# A minibinder against a Cro/C1-type helix-turn-helix protein

The starting design is a 75-residue minibinder that sets two helices and a short strand against its target, a Cro/C1-type HTH DNA-binding domain-containing protein from Eubacteriales. Every structure and every change in binding described here comes from computation, not measurement.

Target sequence: MSRTSEYKKEHDTKNIFYVKKYGKMHVCLAEIIERKHMTRNALARATDTRFEVVKKWYDDSITSIDLDVLARFCYVLDCKPEDLIKYQIEES

Starting design: MSSFFDFRLERNIQRRLGRVIRMAIQNALKNSNGGGRRRRYRIDLDALAAAFAPFVDAETDEERRLLRERLLKSS

The two are predicted to dock like this:
């Protein structure tokens, strides 16, 4: 049985049968560095990480992450891993 | 109103996710200190999401231990 979000039940009368059991991982680097007023280039230099990699994290287009890079981001940004990687059960 | 319910559910999920990720990092650091040849510790985000979904529903320590072991054996 699902715990569907409640504020859109009356939207469509058809009971949609797809399953929302799996969420997706979202990489929220953009929100954090924008809040801290840091550029992608500054983060890349501070973490000794290639700009291409930082850009993929920023665009939320990365599909595989290196734990070493994650640890360096957390250190420089003073955040926890769960601040950068979020599990969301929405199908927007 | 809807943020009230979504926030609570997401907070529980994020807390469990953080624990799993931190354990993975600790294991990677321990293995690199003890082993001669290091492996790159990478995580496929889609595979993590699929493996983590049952973890969201897991309530017993045995279920959590089994899932955690499975996630950490990717090295």
């Amino acid at each position: 049985m699902s715990r569907t979000s409640e504020y859109k039940k009356e939207h469509d009368t058809k009971n949609i049968f797809y399953v929302k059991k799996y969420g997706k991982m979202h990489v929220c680097l953009a929100e954090i560095i924008e809040r801290k007023h840091m550029t992608r280039n500054a983060l890349a230099r501070a973490t000794d990480t290639r700009f291409e990699v930082v850009k993929k994290w920023y665009d939320d287009s990365i599909t595989s992450i290196d734990l070493d890079v994650l640890a360096r981001f957390c250190y420089v940004l003073d955040c926890k891993p769960e601040d950068l990687i979020k599990y969301q059960i929405e199908e927007s | 109103m809807s943020s009230f319910f979504d926030f609570r559910l997401e907070r529980n999920i994020q807390r469990r996710l953080g624990r799993v990720i931190r354990m993975a990092i600790q294991n990677a650091l321990k293995n690199s200190n003890g082993g001669g040849r290091r492996r790159r510790y990478r995580i496929d985000l889609d595979a993590l999401a699929a493996a983590f979904a049952p973890f969201v529903d897991a309530e017993t320590d045995e279920e959590r231990r089994l899932l955690r072991e499975r996630l950490l054996k990717s090295s």

The binder's first helix lays Ile13, Leu17, Ile21 and Ile25 along a largely hydrophobic surface running from target Tyr87 past Ile85 and Pro81 to Leu67 and Leu70. Binder Arg22 adds a salt bridge to target Glu82. Around the short strand, binder Tyr41, Ile43 and Leu45 pair backbone to backbone with target Leu67, Ile65 and Thr63. The second helix covers target Met25 and Tyr87.

Each candidate is compared with the reference, the best design so far, which at first is the starting design.

## The periphery of the interface

The first candidate changes binder Ser2 to Asn, at a loop position with no steady target contact. Predicted binding is about the same, and the substitution is dropped. Asn2 finds no partner either, as might be expected of one small polar residue replacing another away from the interface.

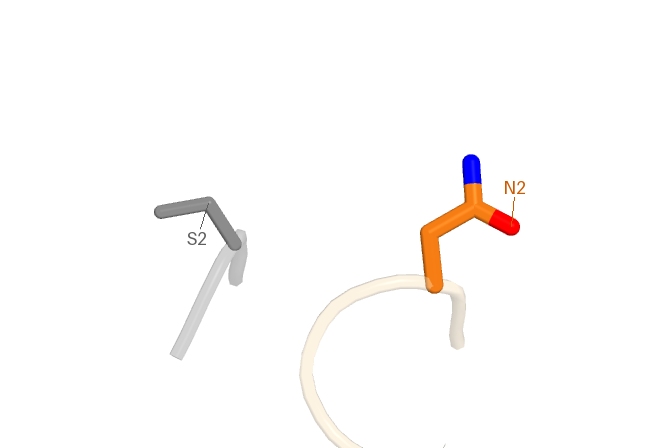
Binder Ser2 to Asn, with the old side chain gray and the new one orange; target residues, blue in close-ups, are too distant to appear. Each close-up shows one of several predicted models, with close polar atoms joined by dashes; the discussion ignores those that don't recur across predictions.

Next, binder Met1, also without a lasting contact, changes to Asn. Predicted affinity rises, and this candidate becomes the reference. Asn1 does not engage the target, and binder Ala49 loses its contact with target Lys24, so the contacts do not explain the gain.

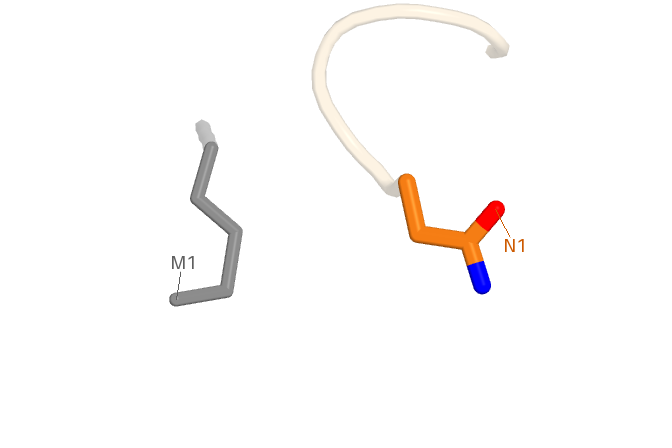
Binder Met1 to Asn, with no target residue near enough to draw.

Binder Ala53 to Leu enlarges a second-helix residue that rests against target Tyr22. The candidate is predicted to bind more weakly and is set aside. The model cannot place it reliably on the target; possibly a space that suits a methyl group is too tight for leucine.

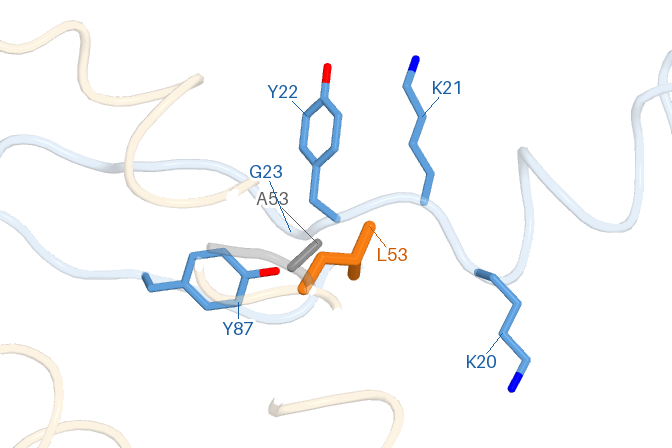
Binder Ala53 to Leu, overlaid on the reference pose near target Tyr22, Gly23 and Tyr87.

In the third helix, binder Arg68 to Val removes a positive charge that has no steady partner on the target. Predicted binding is stronger, and Val68 joins Asn1 in the reference. The valine makes no lasting contact itself. Elsewhere, binder Ile25 now reaches target Ala71, while binder Gln14 loses its hydrogen bonds to the backbone of target Glu82 and Ile85. The benefit is presumably indirect.

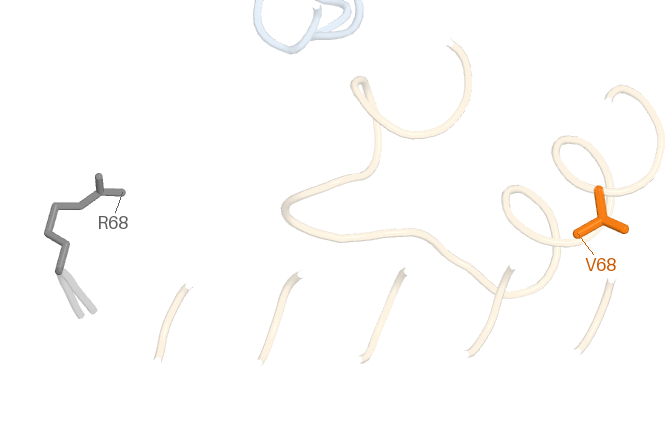
Binder Arg68 to Val, with no target residue within drawing range.

## The paired strand and the helices beside it

Binder Leu45 to Val shortens a side chain nestled among target Met25, Ile62, Thr63 and Ile65, where the backbone also bonds to Thr63. Predicted affinity falls sharply, so Leu45 stays. No dependable bound arrangement emerges. Valine probably cannot reach far enough into this hydrophobic patch, and its branching near the backbone suits a helix less well.

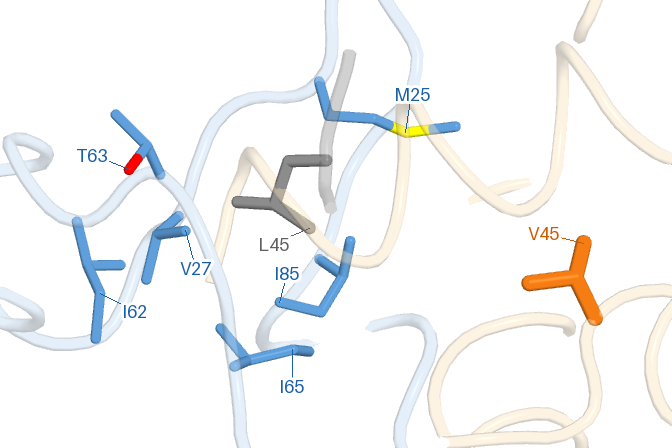
Binder Leu45 to Val, overlaid on the reference pose among target Met25, Ile62, Thr63 and Ile65.

On the first helix, binder Gln14 to Arg replaces a residue that lies against target Lys86 and hydrogen-bonds to the backbone of target Tyr87. Predicted affinity is essentially unchanged, and the reference stands. Arg14 instead contacts target Glu82 and forms a salt bridge with Asp83, while binder Arg42 loses its hydrogen bonds to target Ser64. The gains and losses may roughly cancel.

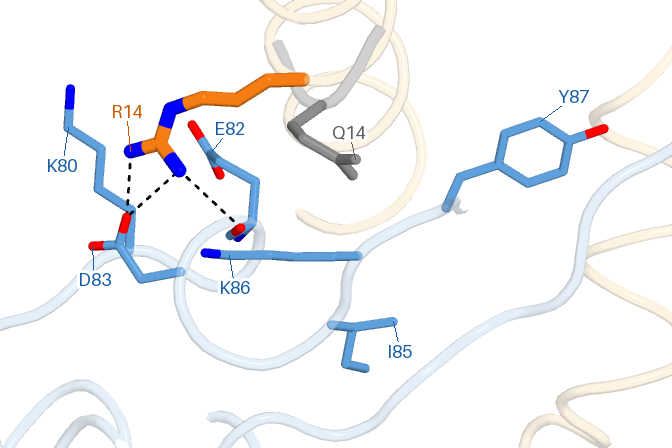
Binder Gln14 to Arg, beside target Glu82, Asp83, Lys86 and Tyr87.

Binder Ile43 to Phe puts an aromatic ring on the strand, where isoleucine touches target Leu67 and pairs with the backbone of Ile65. By the model, this candidate is far less likely to bind, and it is discarded. Its placement is uncertain, but the rigid ring may fit too poorly to let the backbones pair.

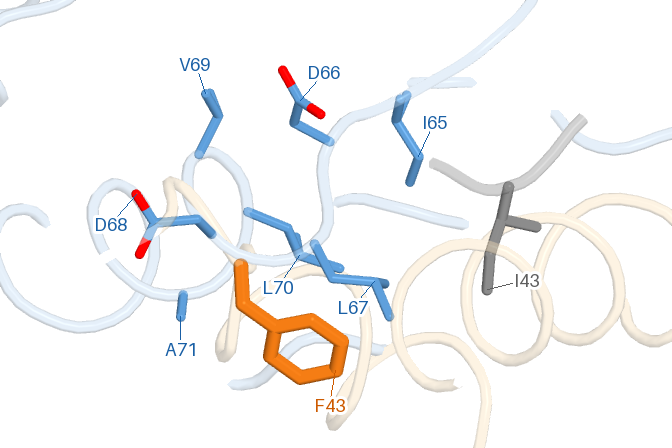
Binder Ile43 to Phe, overlaid on the reference pose near target Ile65, Leu67 and Leu70.

Binder Ile25 to Trp adds bulk where the first helix meets target Leu67, Leu70 and Ala71. Predicted binding is weaker, so the isoleucine remains. Trp25 keeps those partners and also reaches target Cys74 and Pro81. Binder Gln14 regains its bond to the backbone of target Ile85, while binder Arg42 stops packing against target Asp66. Touching more residues need not mean fitting better: the large ring may strain the surrounding interface.

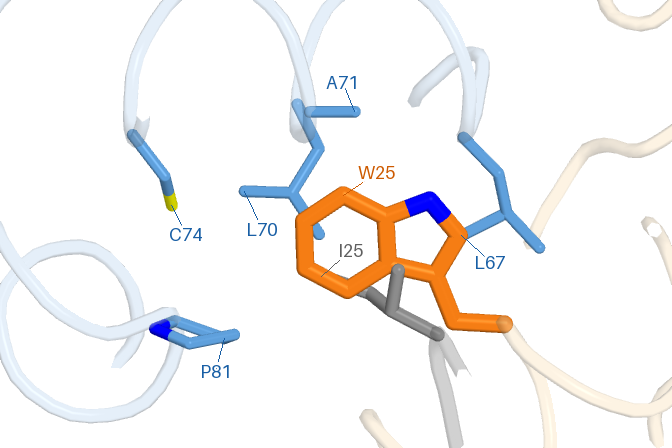
Binder Ile25 to Trp, with target Leu67, Leu70, Ala71, Cys74 and Pro81.

Back on the strand, binder Ile43 to Ser exchanges the side chain lying against target Leu67 for a small polar one. Predicted affinity falls steeply, and the substitution is rejected. The model finds no convincing complex. Serine could in principle make the same backbone bond to target Ile65, which suggests that isoleucine's hydrophobic packing and preference for strands also matter.

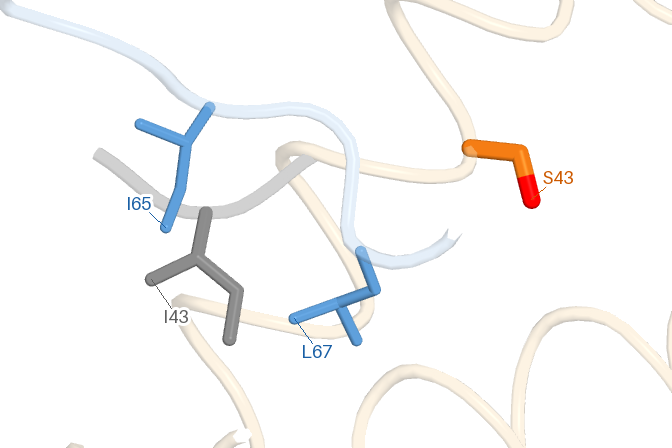
Binder Ile43 to Ser, overlaid on the reference pose beside target Ile65 and Leu67.

Binder Arg42 to Val alters the neighboring position. The arginine stretches along target Ser64, Ile65 and Asp66, hydrogen-bonding to the serine and forming a salt bridge with the aspartate. The candidate is predicted to bind much more weakly and is not kept. It has no well-defined position on the target. Valine generally suits strands, so the loss of arginine's charge and reach is the likelier cause.

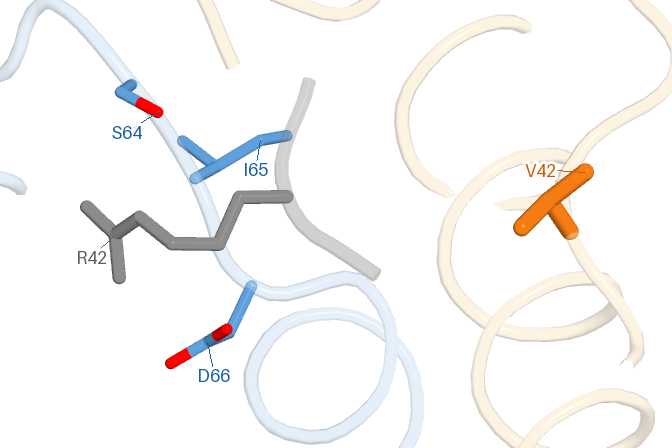
Binder Arg42 to Val, overlaid on the reference pose with target Ser64, Ile65 and Asp66.

In the loop after the second helix, binder Asp57 to Ala removes a carboxylate with no regular target contact. Predicted affinity falls, and Asp57 is retained. Ala57 only grazes target Val19, and binder Arg42 loses its hydrogen bond to the backbone of target Ser64. These small changes give no clear explanation, though aspartate may help shape the binder's own loop.

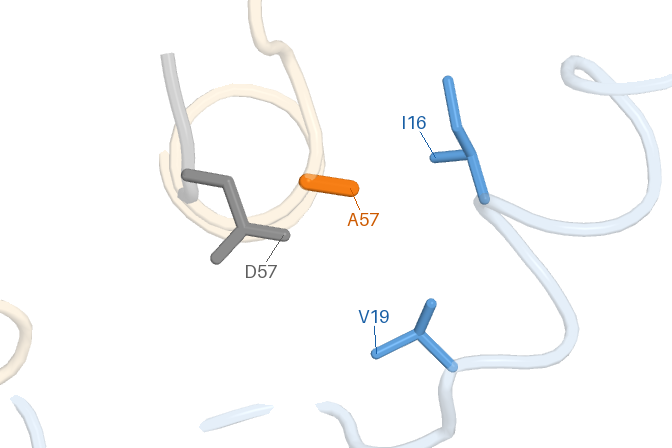
Binder Asp57 to Ala, near target Ile16 and Val19.

Binder Ile43 to Tyr brings a hydroxyl-bearing ring to the strand position that meets target Ile65 and Leu67. Predicted binding is far weaker, leaving the reference as it is. Again the complex cannot be modelled with confidence. Since Phe, Ser and Tyr all fare badly, the site appears to need isoleucine's size and shape as well as its hydrophobicity.

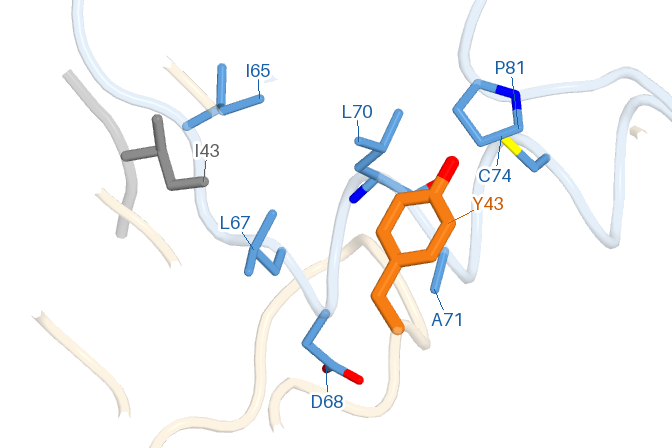
Binder Ile43 to Tyr, overlaid on the reference pose near target Ile65, Leu67, Leu70 and Pro81.

## The first helix's contact face and the outlying third helix

Near the binder's C-terminus, Ser74 to Ala changes a third-helix residue with no stable target contact. This candidate is predicted to bind more tightly and becomes the reference, carrying Asn1, Val68 and Ala74. The alanine gains no contact, and binder Arg42 loses its bond to the backbone of target Ser64, so that bond seems dispensable. Alanine's preference for helices might help, but the contacts do not account for the result.

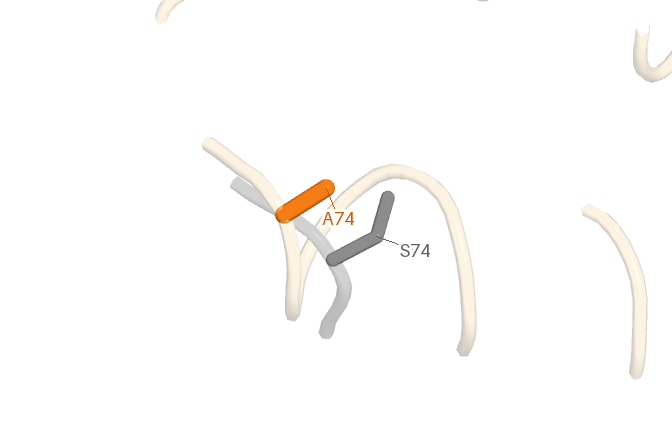
Binder Ser74 to Ala, with no target residue close enough to show.

Binder Leu17 to Asn places an amide where leucine sits against target Met25, Ile85, Lys86 and Tyr87. The model makes binding much less likely, and Leu17 stays. No trustworthy pose is found. The two side chains are similar in size, so the probable cost is burying a polar group against a mostly nonpolar surface.

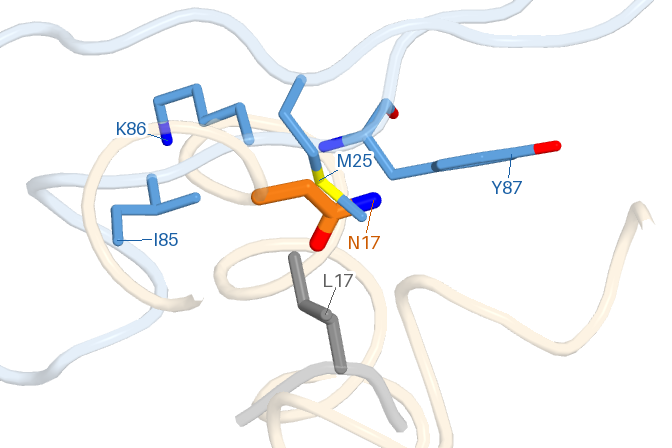
Binder Leu17 to Asn, overlaid on the reference pose among target Met25, Ile85, Lys86 and Tyr87.

Binder Ile25 to Leu moves the branch point of the side chain touching target Leu67, Leu70 and Ala71. Predicted binding holds about level, and the reference keeps Ile25. Leucine retains target Leu67 and Leu70 but loses Ala71, suggesting that a medium-sized aliphatic group against the two leucines is enough.

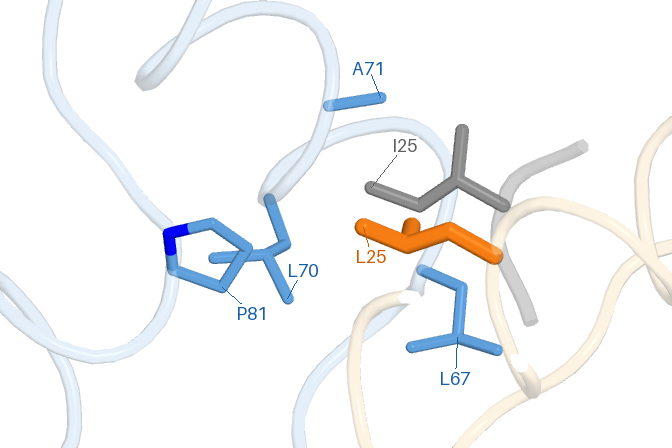
Binder Ile25 to Leu, with target Leu67, Leu70, Ala71 and Pro81.

Binder Gly18 to Asn adds a side chain where the first helix just brushes target Glu82. Predicted affinity falls a long way, and the glycine is kept. Asn18 presses against Glu82 and the binder shifts. Its Leu9 and Glu10 pick up contacts around target Gln88 and Ile89, but its Arg22, Ile25 and Val56 lose their packing against target Pro81, Leu67 and Tyr87, respectively. Glycine probably lets the helix lie close enough for these other residues to seat.

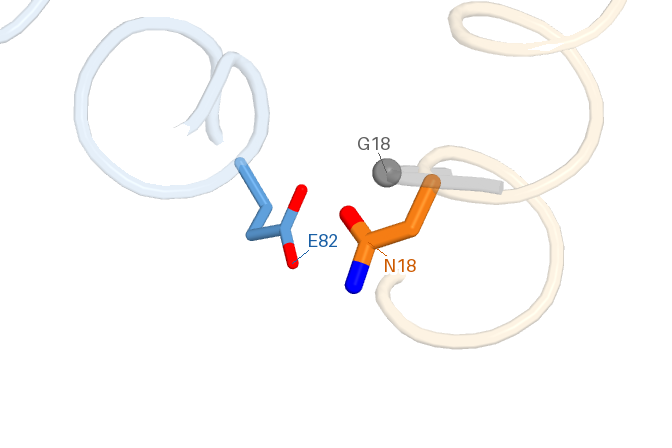
Binder Gly18 to Asn, next to target Glu82.

Binder Glu63 to Asn neutralizes a third-helix residue that has no persistent target contact. Predicted binding is stronger, so Asn63 is carried into the reference. It forms no steady contact either. A change in overall charge or in the binder's own fold could contribute, but the interface shows no cause.

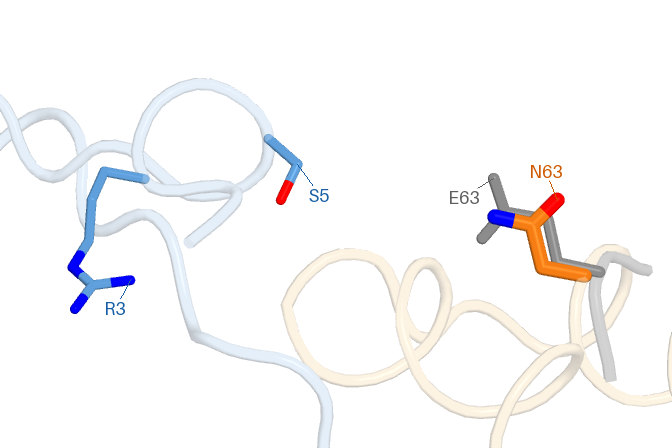
Binder Glu63 to Asn, with target Arg3 and Ser5.

## The polar face of the strand

Binder Arg42 to Phe replaces a side chain that now lies against target Ser64 and forms a salt bridge with Asp66. The candidate is predicted to bind far more weakly, and Arg42 remains. The model settles on no reliable placement. Neither a small nor a large hydrophobic residue stands in for arginine, which points to the charge pairing with target Asp66.

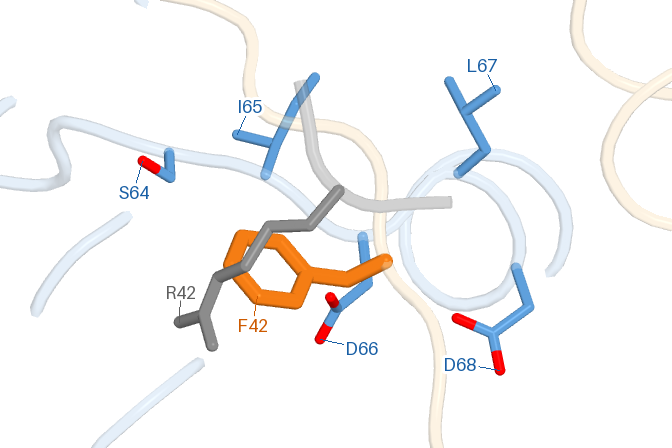
Binder Arg42 to Phe, overlaid on the reference pose near target Ser64, Ile65 and Asp66.

## The interface as a whole

The best design combines Met1 to Asn, Glu63 to Asn, Arg68 to Val and Ser74 to Ala. Its predicted binding is far stronger than the starting design's, and its interface is modelled with confidence. None of these four binder residues contacts the target steadily, so why they help remains uncertain.

Final design: NSSFFDFRLERNIQRRLGRVIRMAIQNALKNSNGGGRRRRYRIDLDALAAAFAPFVDAETDENRRLLVERLLKAS

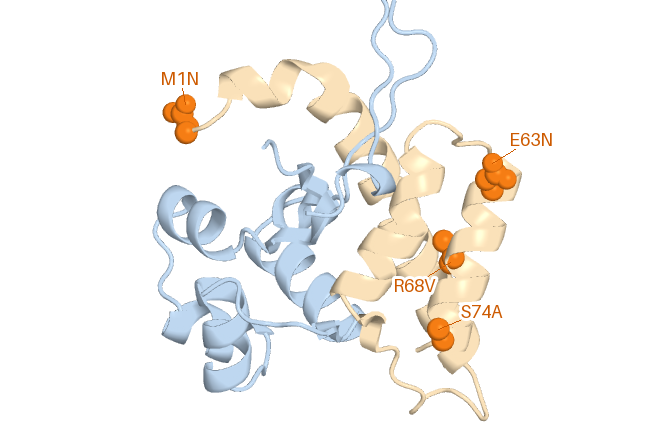
The whole final complex, with the target pale blue, the binder pale orange and the side chains that differ from the start as orange spheres.

The predictions favor a binder that pairs its backbone with the target's stretch from Thr63 to Leu67 and covers the neighboring hydrophobic surface with closely fitting aliphatic side chains. On the binder, that means Ile43 against target Leu67, Leu45 reaching target Met25, Ile62 and Ile65, and Leu17 against target Met25 and Ile85. They also favor a long, positive side chain at binder position 42, facing target Asp66, and glycine at binder position 18, beside target Glu82. There is more freedom at binder position 25, which accepts Ile or Leu, and at position 14, which accepts Gln or Arg.

On the binder, the predictions argue against an aromatic or small polar residue at position 43, a shorter side chain at 45, a polar one at 17 and a hydrophobic one at 42. They also disfavor added bulk at 18 and, less severely, at 25 and 53, along with trading Asp57 for alanine.